# Designing a minibinder against the Preu3 carrier domain

The target is the carrier domain of Preu3, a non-reducing polyketide synthase from Preussia isomera.

Target sequence: VDYLAQVKALLHKVSDVPIDTIQKDSTLDDLGIDSLMVMEVQTEVHSEFQLTIPNKDWATLETPGKLAEYLAKTL

Starting binder: MSEEEKRRFLIEKLEELEERAEGLPPGAREILRDFITKMFSIIKSGEMSAEVAYSEVKNFLKDFRREVKKQKVENLEELREIIEILIEFLLEN

Here is the predicted structure of the unmutated complex.
């Protein structure tokens, strides 16, 4: 499963940031994704993957690449 | 945390949000009040579950963020902090 592609689509869904501007190593902050948007991403990850990522882990998932790696390791 | 302690914490945070809702413009205020009312109802009925919490939080965040952006609401830091704490609690419990 291509988790990076799914993460980019999910981030686009929440933020309307164009998918082609979302890079593996872009910080969510640089993409303009604020704390409420991050919480929306959390709910979408739960809905899509039936996974609740602990808040302490979210602090380390600052890029699409890191989130995709987390999903690959966890799922 | 016991179920009674969890229930009390949720009620406390919802009451804090309710107080702050009065400072919002009508559109955003209505969305926040609807969420608060629904959460109180679910707590009162004893029907809270992880799936119910996630569904309600997801719908609320989608509507609220869009309305806040549309209305260009400012001075939200305290409100966002309370919302973040509540949602964090709901998604982890």

All structures and outcomes here are model predictions, untested by experiment.

## Trial 1: L to Y at position 61, I to V at position 87

The binder's L61 rests against target M39 and E40, and its I87 against M39. How do a larger ring and a shorter branch fare?

The pair is inferior to the start by the score. The model cannot place this binder reliably, and either change could be responsible.

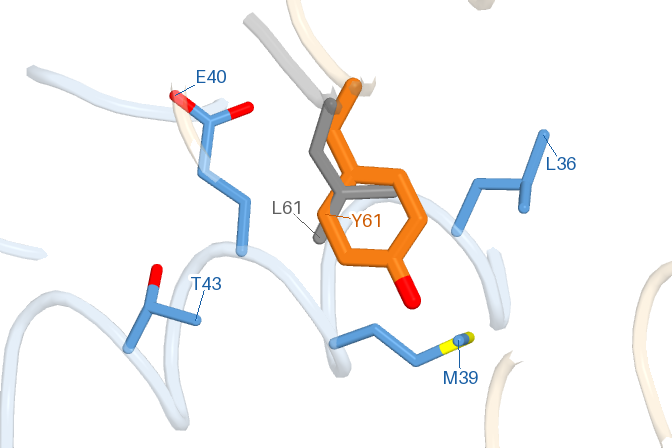
L to Y at position 61 near M39 and E40, with the old side chain gray, the new one orange and target residues blue. Throughout, dashed lines are the polar contacts of just the one model drawn; the description keeps to bonds found in a majority of the models.

## Trial 2: E to M at position 84, E to S at position 92

Binder E84 lies against target M39, while E92 has no lasting contact. What does replacing both acids do?

It is predicted to improve binding, and both changes are kept. M84 packs against M39 and N55, with a backbone hydrogen bond to N55; S92 only grazes T52. Methionine plausibly suits the nonpolar M39 better, though its contribution is not isolated.

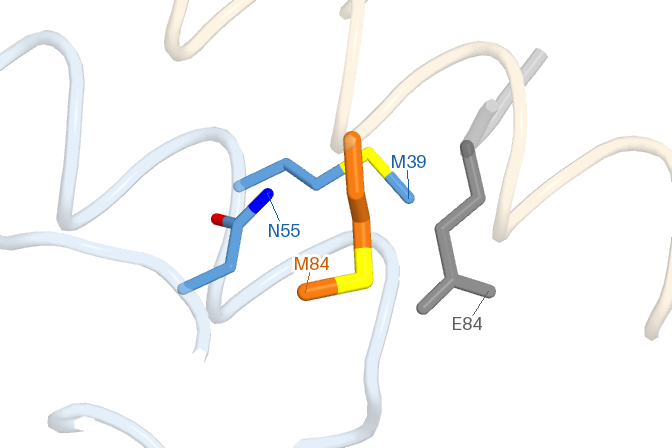
E to M at position 84, with target M39 and N55.

## Trial 3: K to I at position 58, R to K at position 65, L to Y at position 91

Binder K58 pairs with target E44 but sits near the like-charged K13. R65 touches L36 and M37 and forms a salt bridge with E40, and L91 contacts Q42, T43, H46 and T52. Does changing all three help?

The variant comes out behind the best design so far in the prediction. I58 trades its salt bridge for packing on E40 and T43. K65 keeps its bridge and hydrogen-bonds to the V14 backbone, while Y91 hydrogen-bonds to T43 but leaves Q42. These mixed shifts single out no cause.

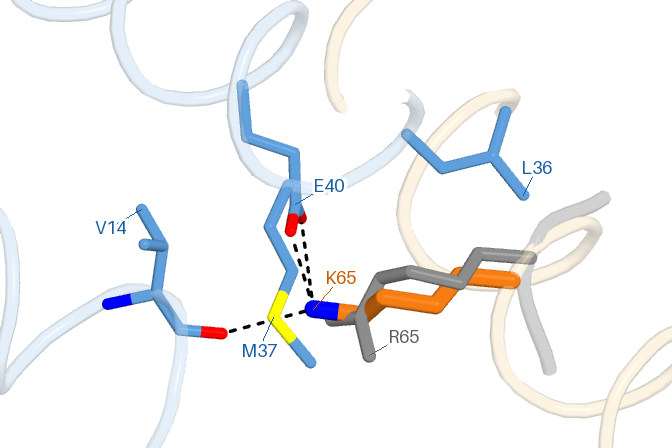
R to K at position 65, with target V14, L36, M37 and E40.

## Trial 4: L to R at position 61, I to L at position 87

Binder L61 and I87 both touch target M39, and L61 also meets E40. Can arginine and leucine take over?

The modelled interaction gets much weaker, with no dependable arrangement of the chains. Arginine could in principle pair with E40, but its charge may be unwelcome beside M39.

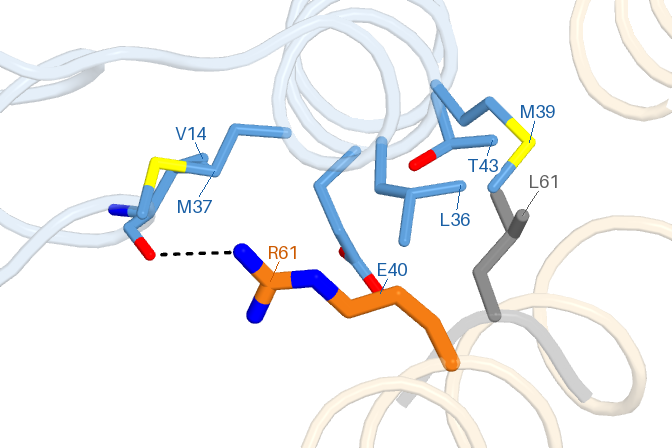
L to R at position 61, with target M39, E40 and T43.

## Trial 5: L to A at position 61, L to K at position 91

These binder leucines cover target M39 and E40, and Q42, T43, H46 and T52, respectively. What follows from shrinking one and charging the other?

The pair is computed to be strongly unfavorable, and the docking becomes uncertain. Losing nonpolar packing at either site could explain it.

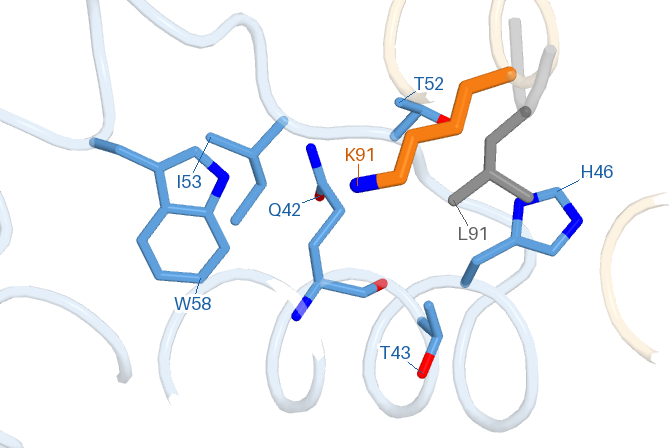
L to K at position 91, overlaid on the earlier design's pose, near target Q42, T43, H46 and T52.

## Trial 6: Y to D at position 54

The binder's Y54 leans on target T43 and S47. How does a small acid compare?

It is superior by the score and is carried forward. D54 hydrogen-bonds to S47. Binder K58 now reaches T43 and S47 and is no longer near K13, and L91 gains a backbone hydrogen bond to H46. Removing the ring may let the helices settle better.

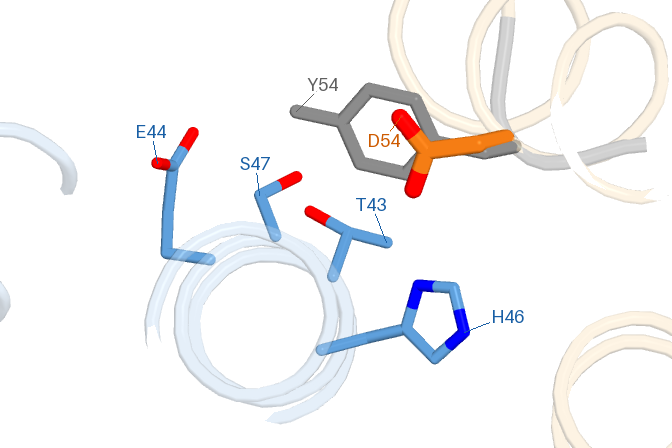
Y to D at position 54, with target T43, H46 and S47.

## Trial 7: L to K at position 61, E to S at position 88

Binder L61 contacts target M39 and E40; E88 touches P54 and hydrogen-bonds to N55. What do lysine and serine bring?

They are predicted to impair binding severely, and the model finds no convincing complex. Both the packing at 61 and the reach to N55 may suffer.

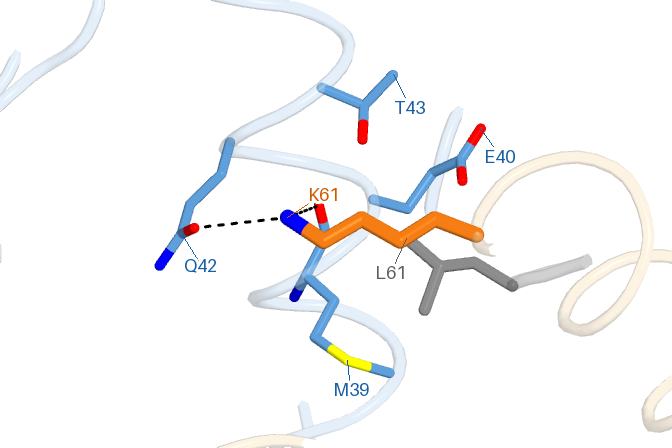
L to K at position 61, with target M39, E40 and T43.

## Trial 8: I to F at position 87

The binder's I87 packs against target M39. Does a larger hydrophobic group serve it better?

Phenylalanine comes out far behind in the prediction. It hardly reaches M39, suggesting that shape matters here as well as hydrophobicity.

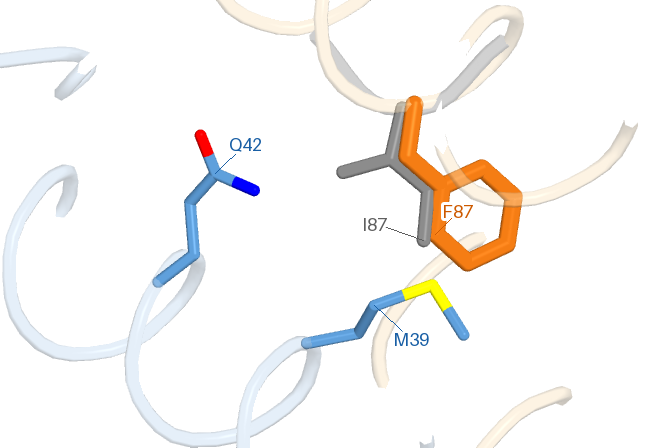
I to F at position 87, with target M39 and Q42.

## Trial 9: L to E at position 91

Binder L91 packs on target T43, H46 and T52, with backbone hydrogen bonds to the last two. How does an acid do here?

The modelled interaction gets much weaker. E91 retains the hydrogen bonds but loses T43. A carboxylate probably pays a price for shedding water in a spot that suits leucine.

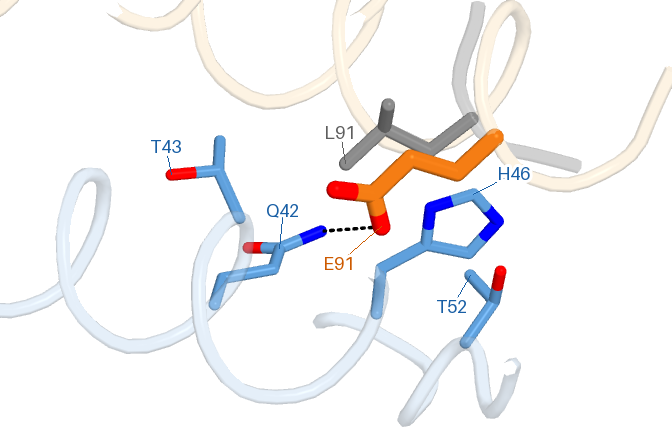
L to E at position 91, with target T43, H46 and T52.

## Trial 10: M to E at position 84, L to K at position 91

Binder M84 touches target M39 and N55, and L91 touches T43, H46 and T52. What if both become charged?

The result is far inferior by the score, with no trustworthy binding geometry. Charge may disrupt both packing sites, but the effects cannot be separated.

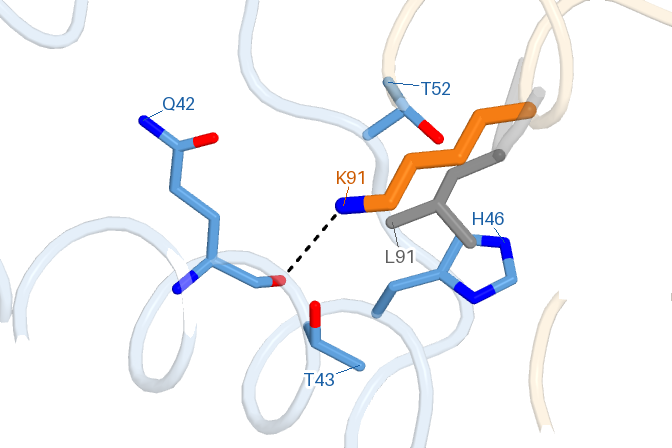
L to K at position 91, with target Q42, T43, H46 and T52.

## Trial 11: K to L at position 58

The binder's K58 now touches target T43 and hydrogen-bonds to S47. Is leucine a useful exchange?

It is predicted to improve binding greatly and joins the best design so far. L58 packs along E40, T43 and E44, and binder V57 gains contact with T43, although D54 loses its hydrogen bond to S47. Leucine likely covers the carbon-rich parts of these polar side chains. Isoleucine made similar contacts in trial 3, where the accompanying changes may have masked a benefit.

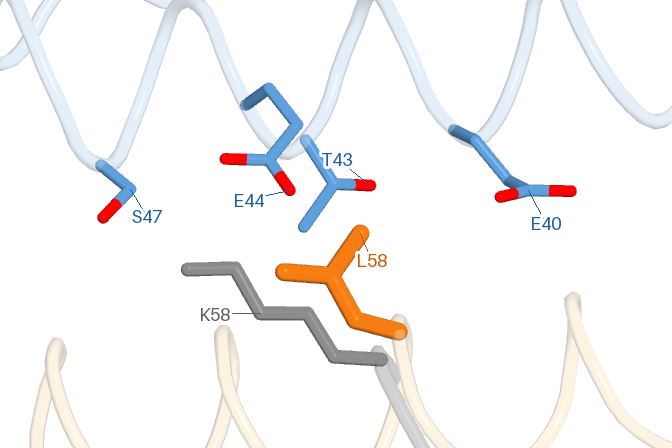
K to L at position 58, with target E40, T43 and E44.

## Trial 12: K to R at position 62

Binder K62 only brushes target E40. Does arginine make more of it?

The score is essentially unchanged, so lysine stays. R62 is just as peripheral, which probably explains the indifference.

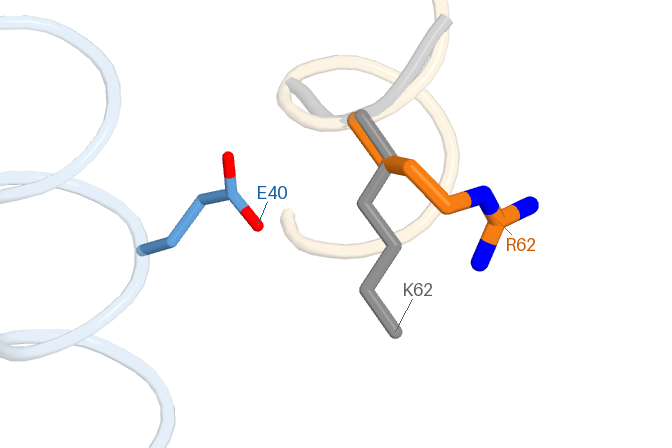
K to R at position 62, with target E40.

## Trial 13: L to Y at position 61

Binder L61 still sits on target M39 and E40. How does tyrosine fare on its own?

It is computed to be strongly unfavorable, leaving the binder without a credible placement. The ring may be too bulky. Every variant replacing L61 has lost ground, consistent with a need for a medium-sized nonpolar side chain.

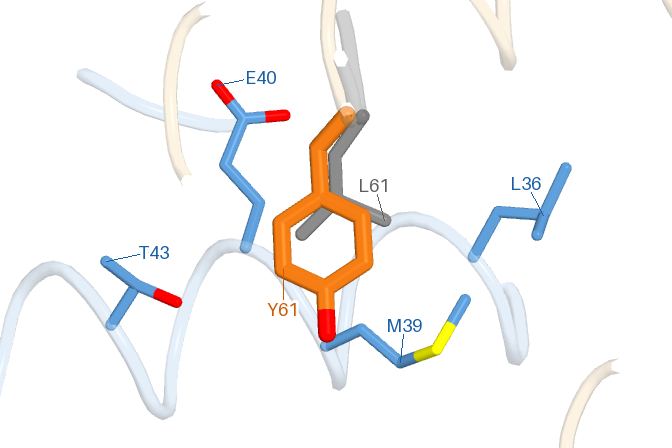
L to Y at position 61, with target L36, M39, E40 and T43.

## Trial 14: M to Y at position 84, L to Y at position 91

Binder M84 meets target M39 and N55, while L91 spans Q42, T43, H46 and T52. What do two aromatic rings do?

The variant comes out far behind in the prediction, and its position on the target is unresolved. Crowding at either site is possible.

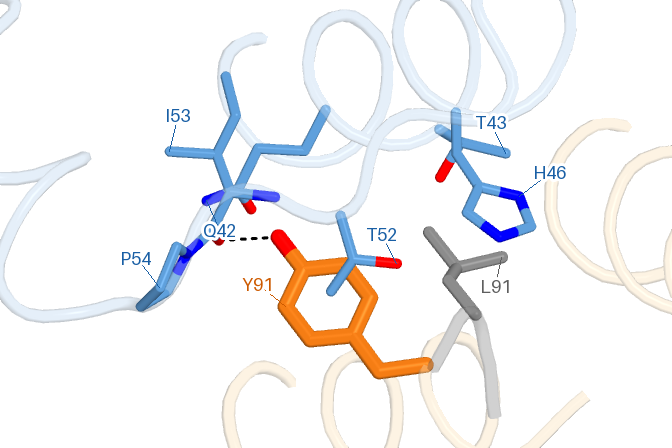
L to Y at position 91, with target Q42, T43, H46 and T52.

## Trial 15: D to N at position 34, A to S at position 50, R to K at position 80

Binder D34 has no steady contact, A50 skims target H46, and R80 lies on M39. Do three conservative changes matter?

The modelled interaction gets stronger, and all three are kept. S50 hydrogen-bonds to target Q50, and K80 hydrogen-bonds to S35 while packing on L36 and M39. N34 still has no steady partner. The new bonds may help, but no single change can be credited.

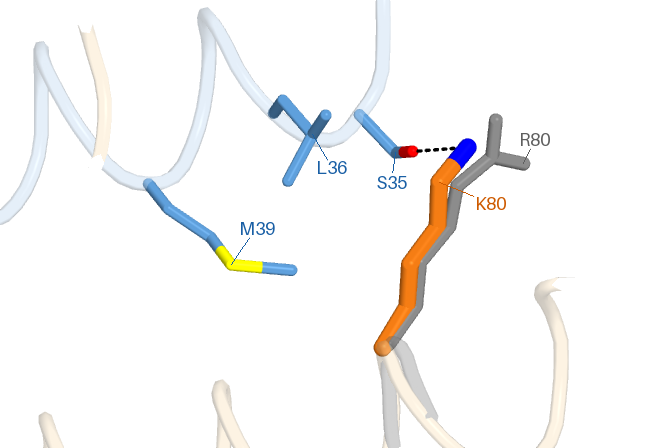
R to K at position 80, with target S35, L36 and M39.

## Trial 16: E to G at position 88

The binder's E88 hydrogen-bonds to both the backbone and side chain of target N55. What does removing its side chain do?

Glycine is inferior by the score. G88 merely grazes T52, and binder L91 loses Q42. The missing N55 bonds are a likely cause, and glycine may also loosen the helix.

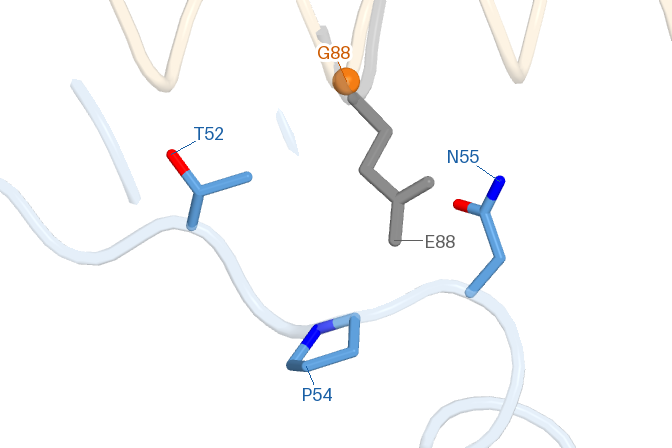
E to G at position 88, with target T52, P54 and N55.

## What this target wants from a binder

The best design overall comes from trial 15, carries the changes from trials 2, 6, 11 and 15, and is far superior to the start by the score.

Final binder: MSEEEKRRFLIEKLEELEERAEGLPPGAREILRNFITKMFSIIKSGEMSSEVADSEVLNFLKDFRREVKKQKVENLEELKEIIMILIEFLLSN

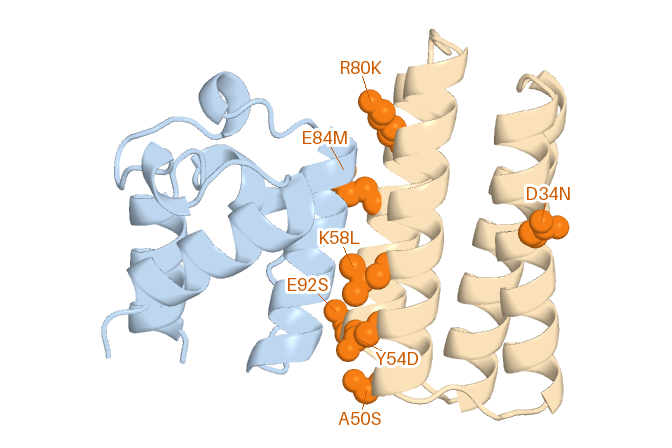
The final complex, with the target pale blue, the binder pale orange and side chains that differ from the start as orange spheres.

The predictions favor a nonpolar, nonaromatic core on the binder's third and fourth helices: L61, M84 and I87 around target M39, L58 along E40, T43 and E44, and L91 against Q42, T43, H46 and T52.

Around this core they favor polar partners: a small acid at 54 near target H46 and S47, and glutamate at 88 for N55. R65 pairs with E40, S50 with Q50 and K80 with S35, though none of these three is tested alone.

They argue against aromatic rings at 61 and 87, an acid at 91 and glycine at 88. Charge or alanine at 61, lysine at 91 and tyrosine at 84 or 91 also look unpromising, on evidence from combined changes only.